Minibinder variants against the antitoxin YqcF

The target is the antitoxin YqcF from Bacillales: MTVSEENKVIARTALNAFEGKPKVFKYWDDNNISSVDILSCEDRNFEGILSYATLGLSDFSIGYEGNRIPLRAELVGASDFECFPNILSTCAFNIINSKFECSLGTIFKGVIEMYLPDRHMKHILFLSPFLWEDTLKTIKFEKKQVAWLMAIPISEEEKNYADKNGLQALEELFDENQINIFDLERTSVI

The starting binder is: LSAEAKRRLAAALKRALERYIRRKRRENDGEETRRHIRHLRRLYDYFIGDPEQFARDLRQNGVIG

The two are predicted to dock like this:
């Protein structure tokens, strides 16, 4: 299958941002009908951490189709857990198959829990890609704009706190506690 | 590099990748090798259009020196 010119630009943008030893694997949904490619790069600065990006998710709607140039997204993240790309691919299939809307502050429930049921982190929160703010800029193509959304593991308590108090309140707690976003075993701030 | 030089480099990298794949299958055609080959083919699909970068990617993956 031929990779589109848009998706080649997306892949190069992600690789340039991550810098490192690249690998690309295809991930399939449970029924082997839909797939998504995920770029992974070994982090040059932090042993055991890999950075991940979806490649081609922006071919699909995230709910912003009302203008002539729709807003689309690719998902990124970084983690020390081997199953993180599987978690990221599940987030992608929520968009591709289940037509979930996805924007800053969106929470995908249970997507960690389905792979790691004994861990305290259960859900993925999407934020701006603050690890790569200078390099993962929105890409403007002729037919779409592509933003980058960073997948952040959160606990049930953190999800409930954001639901009650708003995203900004949770982000302030994250900043105050200097959370380790790479660590799926991190302590909940709540 | 010039456009002609980039095309020549791309062709050389494709041949090097194909030789590497054939060698790896001869050495061990198990699931781990097939997974490795699948990722290299995806790398090619995304990155061959920038052959200088692709050469760096292949070196990092041990395909070329």
């Amino acid at each position: 299958m031929t990779v589109s010119e848009e998706n080649k630009v997306i892949a190069r943008t992600a690789l340039n941002a991550f810098e490192g030893k690249p690998k690309v694997f295809k991930y399939w949904d449970d029924n082997n009908i839909s797939s998504v490619d995920i770029l992974s790069c070994e982090d040059r600065n932090f042993e055991g951490i890999l950075s991940y990006a979806t490649l081609g998710l922006s071919d699909f709607s995230i709910g912003y189709e009302g203008n002539r140039i729709p807003l689309r997204a690719e998902l990124v993240g970084a983690s020390d857990f081997e199953c993180f790309p599987n978690i990221l691919s599940t987030c992608a299939f929520n968009i591709i198959n289940s037509k979930f809307e996805c924007s800053l502050g969106t929470i995908f429930k249970g997507v960690i829990e389905m792979y790691l049921p004994d861990r305290h982190m259960k859900h993925i929160l999407f934020l701006s890609p603050f690890l790569w703010e200078d390099t993962l800029k929105t890409i403007k193509f002729e037919k779409k704009q592509v933003a980058w959304l960073m997948a952040i593991p959160i606990s049930e308590e953190e999800k409930n706190y954001a639901d009650k108090n708003g995203l900004q309140a949770l982000e302030e707690l994250f900043d105050e506690n200097q959370i380790n976003i790479f660590d799926l075993e991190r302590t909940s701030v709540i | 590099l010039s456009a002609e030089a980039k095309r020549r480099l791309a062709a050389a990298l494709k041949r090097a990748l194909e030789r590497y794949i054939r060698r790896k299958r001869r050495e061990n055609d198990g699931e781990e090798t097939r997974r490795h080959i699948r990722h290299l083919r995806r790398l090619y699909d995304y990155f061959i259009g920038d052959p200088e970068q692709f050469a760096r990617d292949l070196r990092q993956n041990g395909v070329i020196g």

All structures and binding effects described here come from computation, not from measurement.

The short version for R42V+D45F: predicted binding is far worse than at the start. Binder R42, on helix 2, rests against target V24 and forms a salt bridge with target D37, while binder D45 only grazes target V3 and K8. The mutant has no reliable modelled placement. Valine has neither the reach nor the charge of arginine, which may matter, but the effects of the two mutations cannot be separated. The start remains the working design.

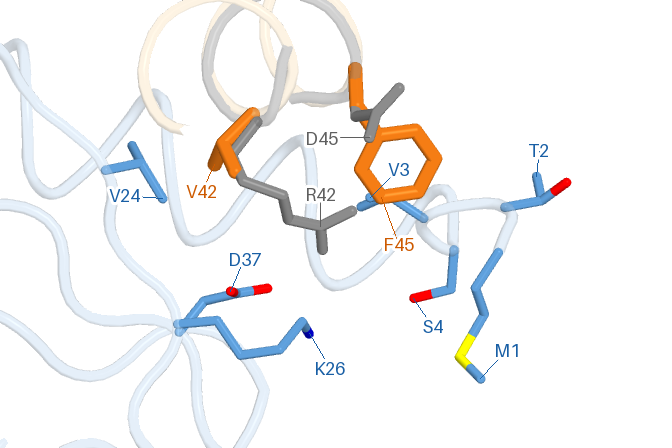
R42V+D45F overlaid on the earlier pose near target V3, V24, K26 and D37, with old side chains in gray, new ones in orange and target residues in blue. Only one of the repeated predictions is pictured each time, with dashes for its possible hydrogen bonds; some don't hold up in repeat predictions, and the text doesn't count them.

Binding-wise, the H39Y mutant is predicted to be severely impaired. Binder H39, on helix 2, lies against the target strand at K23 and F25, and with tyrosine there the complex has no dependable arrangement. The larger ring may not fit between helix and strand. The working design keeps H39.

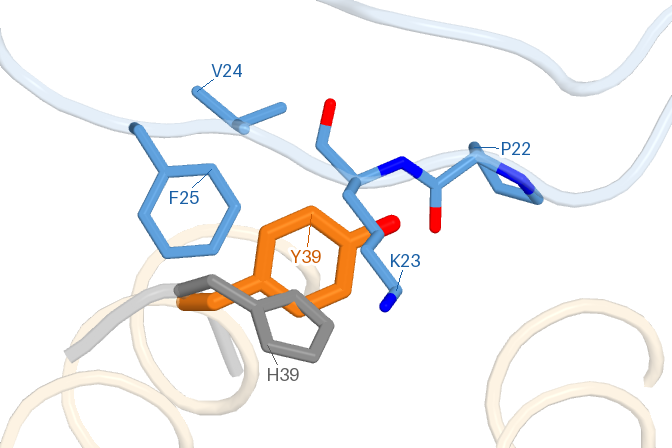
H39Y overlaid on the earlier pose, beside target P22, K23, V24 and F25.

Due to Q53L+N61H, the modelled interaction is reinforced. Both positions are on binder helix 3. Where Q53 meets only target L15, leucine reaches target R12 as well. H61 preserves the asparagine's hydrogen bond to the backbone of target P22 and adds packing against target K21 and K23. Both mutations plausibly cover more nonpolar surface, including the carbon stems of these basic residues, though neither is tested alone. The pair enters the working design.

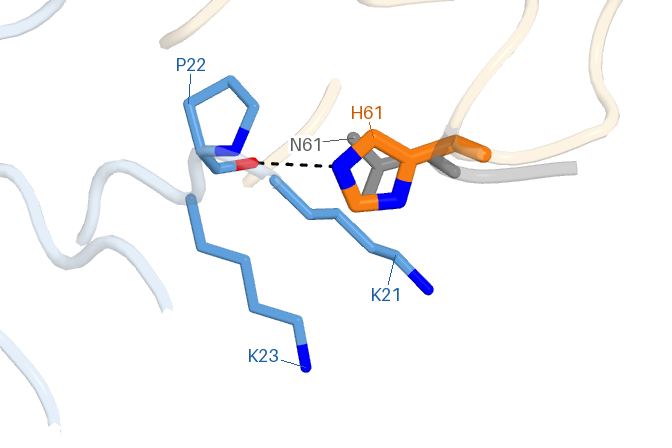
N61H with target K21, P22 and K23.

The short version for L43R: much weaker predicted binding. In the working design, L43 of helix 2 sits against target P22 and K23. The arginine mutant cannot be placed on the target with confidence. A long, positive side chain is probably a poor substitute for compact hydrophobic packing, especially next to a target lysine. Leucine stays.

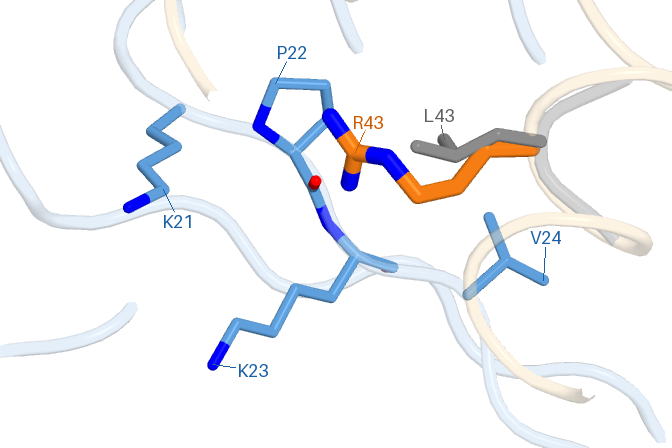
L43R overlaid on the earlier pose, near target K21, P22, K23 and V24.

Binding by the R35M+D45Q mutant is computed to be greatly impaired. Binder R35, on helix 2, leans on target F25, which methionine only brushes. Binder Q45, like the aspartate it replaces, hardly reaches target M1, V3 and K8. These modest contact changes do not explain so large a drop, and neither mutation is kept.

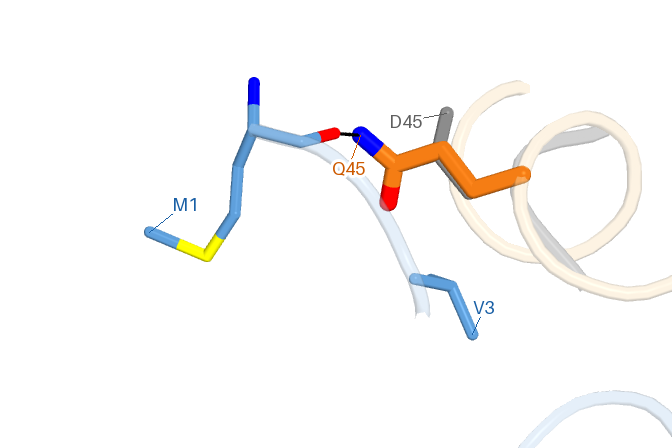
D45Q with target M1 and V3.

With D57I, the predicted interaction is strengthened. Binder D57, on helix 3, contacts target P22, whereas isoleucine spans both P22 and L15 of the target. These neighbors are nonpolar, so a branched hydrocarbon presumably suits them better than a carboxylate that prefers water. I57 joins the working design.

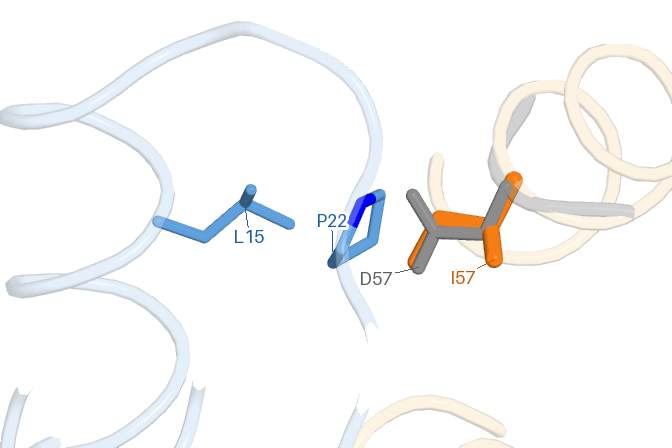
D57I with target L15 and P22.

In short, F47V+I57V is expected to bind far worse. Binder F47, on helix 2, covers A11, R12 and L15 of the target helix, but valine merely skims L15. Binder V57 holds on to target P22 and loses L15. Elsewhere, binder D50 gains a salt bridge to target R12 and binder R56 a hydrogen bond to the target L15 backbone, while binder L43 and H61 lose target K23. The new polar contacts apparently cannot make up for thinner hydrophobic packing. The working design is unchanged.

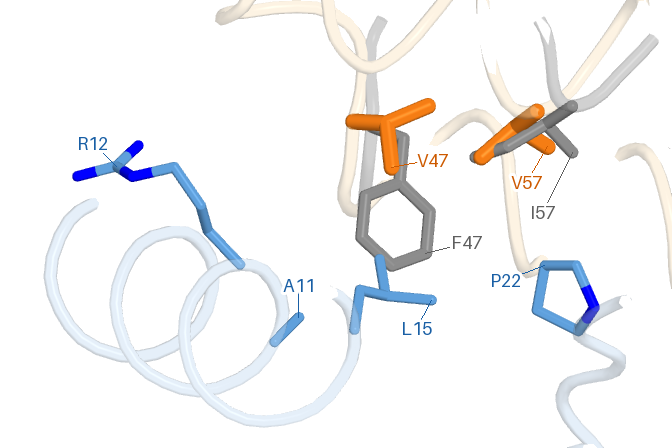
F47V+I57V with target A11, R12, L15 and P22.

Binding-wise, the R35E+H39M mutant is predicted to be improved. Binder E35 lies against target F25 as arginine does. Binder M39 retains target K23 and F25 and adds V24, and binder R42 now packs against target K26. Flexible methionine may follow the strand more closely than a rigid ring, and glutamate may suit a lysine-bearing stretch of target, but each mutation's share is unknown. Both are carried forward.

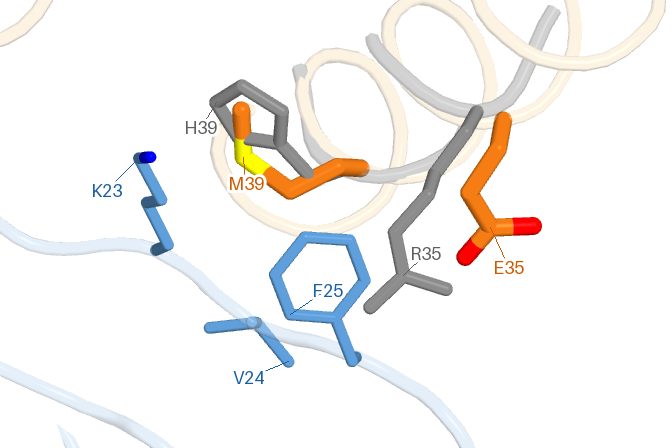
R35E+H39M with target K23, V24 and F25.

Due to M39L+Y46W, the modelled interaction is undermined. Binder Y46, on helix 2, nestles among target V3, N7, A11, V24, D37 and L55 and hydrogen-bonds to D37. Tryptophan keeps all of this except V24, while binder L39 gives up target F25. Binder E35, R42 and H61 also lose packing against target F25, K26 and K23 respectively, although binder D50 picks up target R12. The bulkier ring, the branched leucine or both may ease the binder away from the strand. Neither is retained.

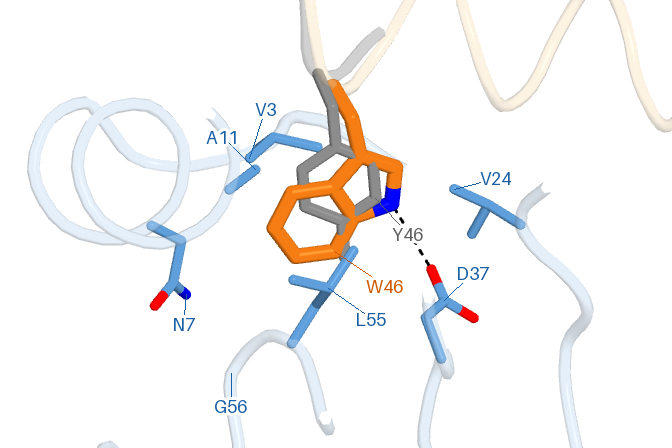
Y46W among target V3, N7, A11, V24, D37 and L55.

The short version for D45E+R56Q: no real change in predicted binding. Binder E45 stays at the fringe, near target V3 and K8. Binder R56, on helix 3, only grazes target L15 and G20, and glutamine makes no lasting contact. Binder L43 gains target V24 as binder R42 loses its packing against target K26. Little seems to be at stake in these exchanges, and the working design stands.

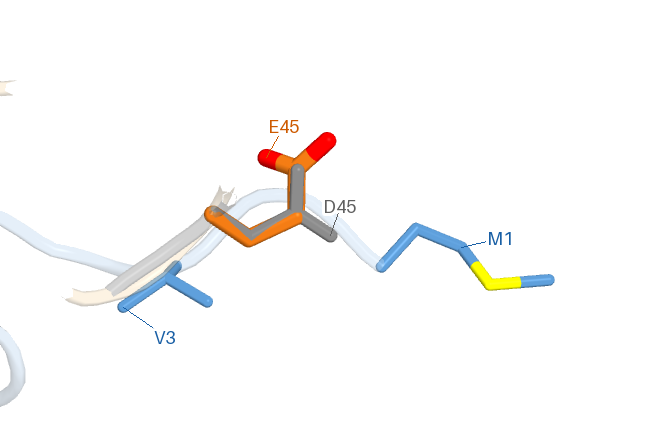
D45E with target M1 and V3.

For R42Y+F47R, predicted binding is severely impaired. The pair removes both the salt bridge from binder R42 to target D37 and the ring of binder F47 from target A11, R12 and L15, and no trustworthy bound arrangement emerges. Arginine at position 47 would bring a positive charge onto a largely nonpolar patch beside target R12, a plausible source of trouble. The mutant is set aside.

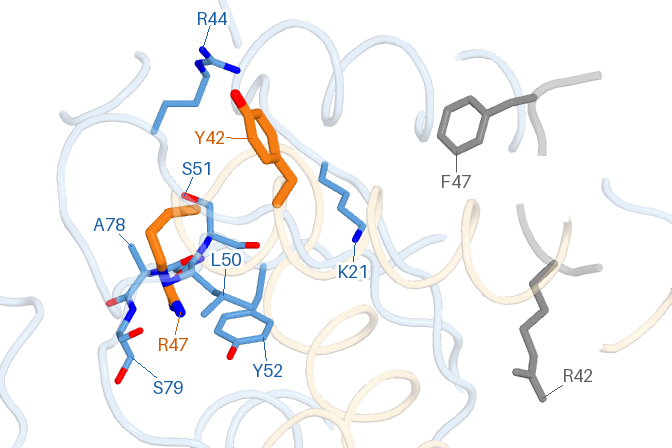
R42Y+F47R overlaid on the earlier pose, with target residues including K21, R44, L50 and Y52.

With R42Y alone, the computed interaction is essentially undisturbed. Tyrosine forfeits the salt bridge to target D37 but keeps target V24 and K26, adds target M1 and F25, and removes a positive charge from beside K26. Binder L43 also gains target V24. Broader packing and less repulsion may offset the lost ion pair, and the result points to F47R as the main liability in the preceding mutant. The working design keeps R42.

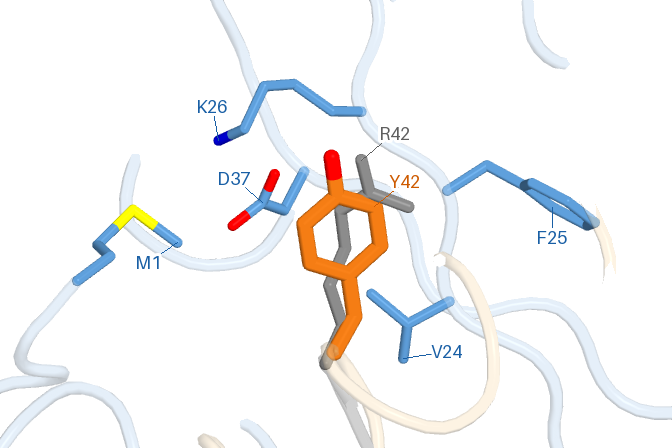
R42Y with target M1, V24, F25, K26 and D37.

The short version for R38E: binding is expected to stay about the same. Position 38 is on binder helix 2, but neither arginine nor glutamate holds a contact with the target, which is probably why the charge reversal is tolerated. Binder L43 picks up target V24 without evident benefit, and the mutation is not adopted.

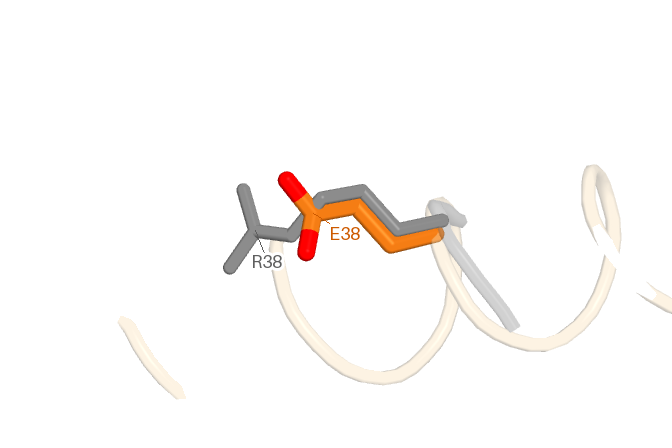
R38E, with no target residue near enough to be drawn.

Binding-wise, the D45E mutant is predicted to be about unchanged. Binder D45 brushes target M1, V3 and K8, and glutamate brushes just V3 and K8. Once more, binder L43 gains target V24 and binder R42 loses packing against target K26. A slightly longer side chain of the same charge seems easy to accommodate at this edge. D45 stays.

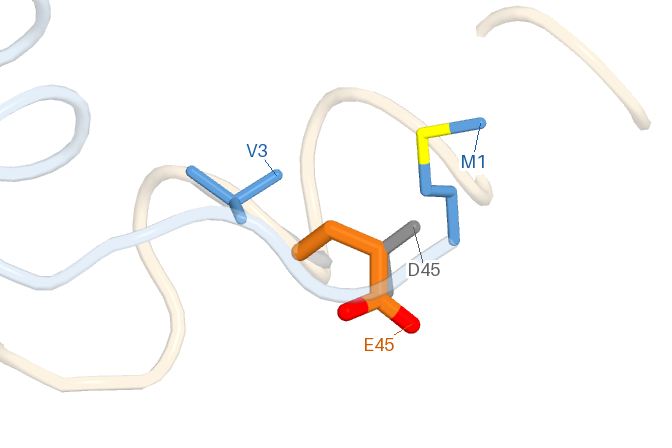
D45E beside target M1 and V3.

Under K14R+R38E, the modelled interaction is largely undisturbed. Neither binder position 14, on helix 1, nor position 38 engages the target consistently before or after. Binder E35 loses its packing against target F25, as does binder R42 against target K26, suggesting that those contacts are dispensable. The pair is not carried forward.

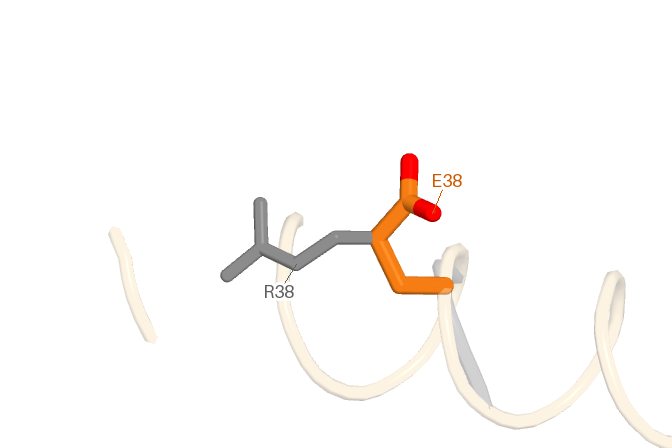
R38E on the binder, with no target residue within drawing range.

In short, R42K leaves predicted binding about where it is. Lysine reproduces the salt bridge to target D37 and the contacts with target V24 and K26, and also packs against D37. Its charge still sits near that of K26. One long, basic side chain appears to stand in for the other, and R42 remains.

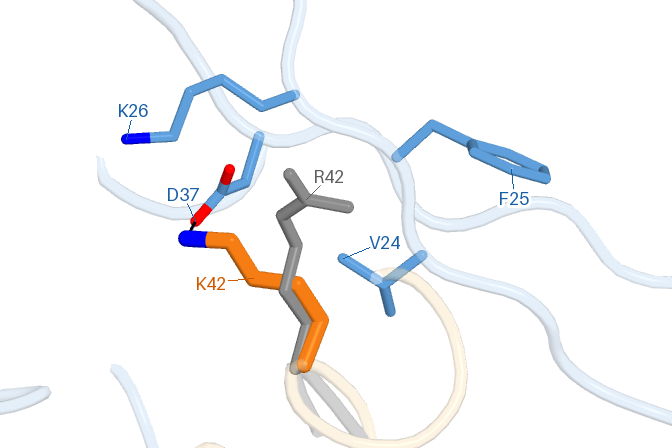
R42K with target V24, F25, K26 and D37.

Binding-wise, the D45F+R56E mutant is predicted to be impaired. Binder F45 settles against target M1, as does binder R42. Binder E56 loses the arginine's faint contact with target L15 and G20, and binder Q60 loses its hydrogen bond to the target G20 backbone. The losses along helix 3 may outweigh the new packing, or removing the acid at position 45 may carry its own cost. Neither mutation is kept.

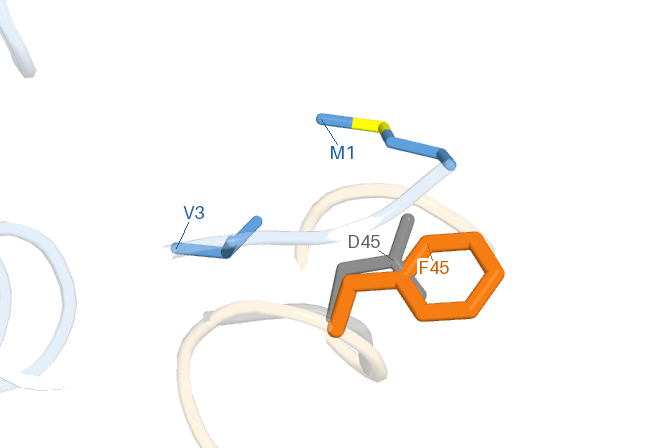
D45F with target M1 and V3.

The best design overall carries R35E+H39M+Q53L+D57I+N61H, has a confidently modelled interface, and is predicted to bind far better than the start: LSAEAKRRLAAALKRALERYIRRKRRENDGEETREHIRMLRRLYDYFIGDPELFARILRQHGVIG

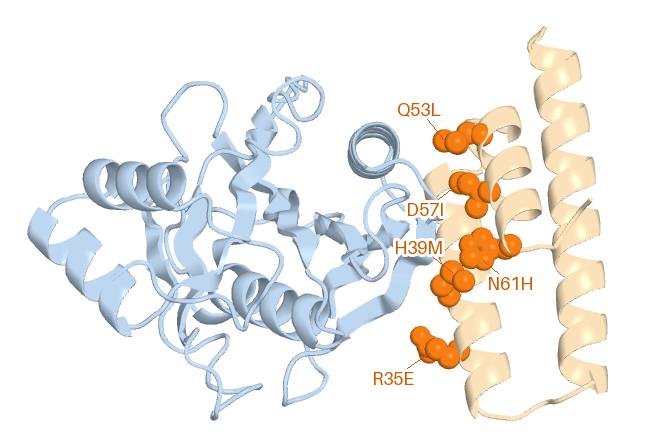
The whole final complex, with the target in pale blue, the binder in pale orange and side chains that differ from the start as orange spheres.

The predictions favor a binder that uses helices 2 and 3 to cover the target helix around A11, R12 and L15 and the strand from P22 to K26. On the helix side, that means substantial hydrophobic side chains: binder F47, L53 and I57 all meet target L15, and the gain from I57 is shown on its own. Along the strand, the favored binder residues are leucine at 43, flexible methionine at 39 together with glutamate at 35, and Q60 and H61, which hydrogen-bond to the target backbone. Binder Y46 links helix and strand while hydrogen-bonding to target D37. Binder position 42 accepts arginine, lysine or tyrosine, so reach seems to matter more there than the salt bridge.

The predictions argue against arginine at binder position 43 and probably 47, and against tyrosine at 39. Shrinking 47 and 57 to valine together is also disfavored, as are M39L+Y46W and R42V+D45F. Every mutant lacking an acid at 45 fares worse, but each carries a second mutation, so keeping aspartate or glutamate there is only a precaution. The mutations at 14 and 38, which lack steady target contact, offer no predicted gain.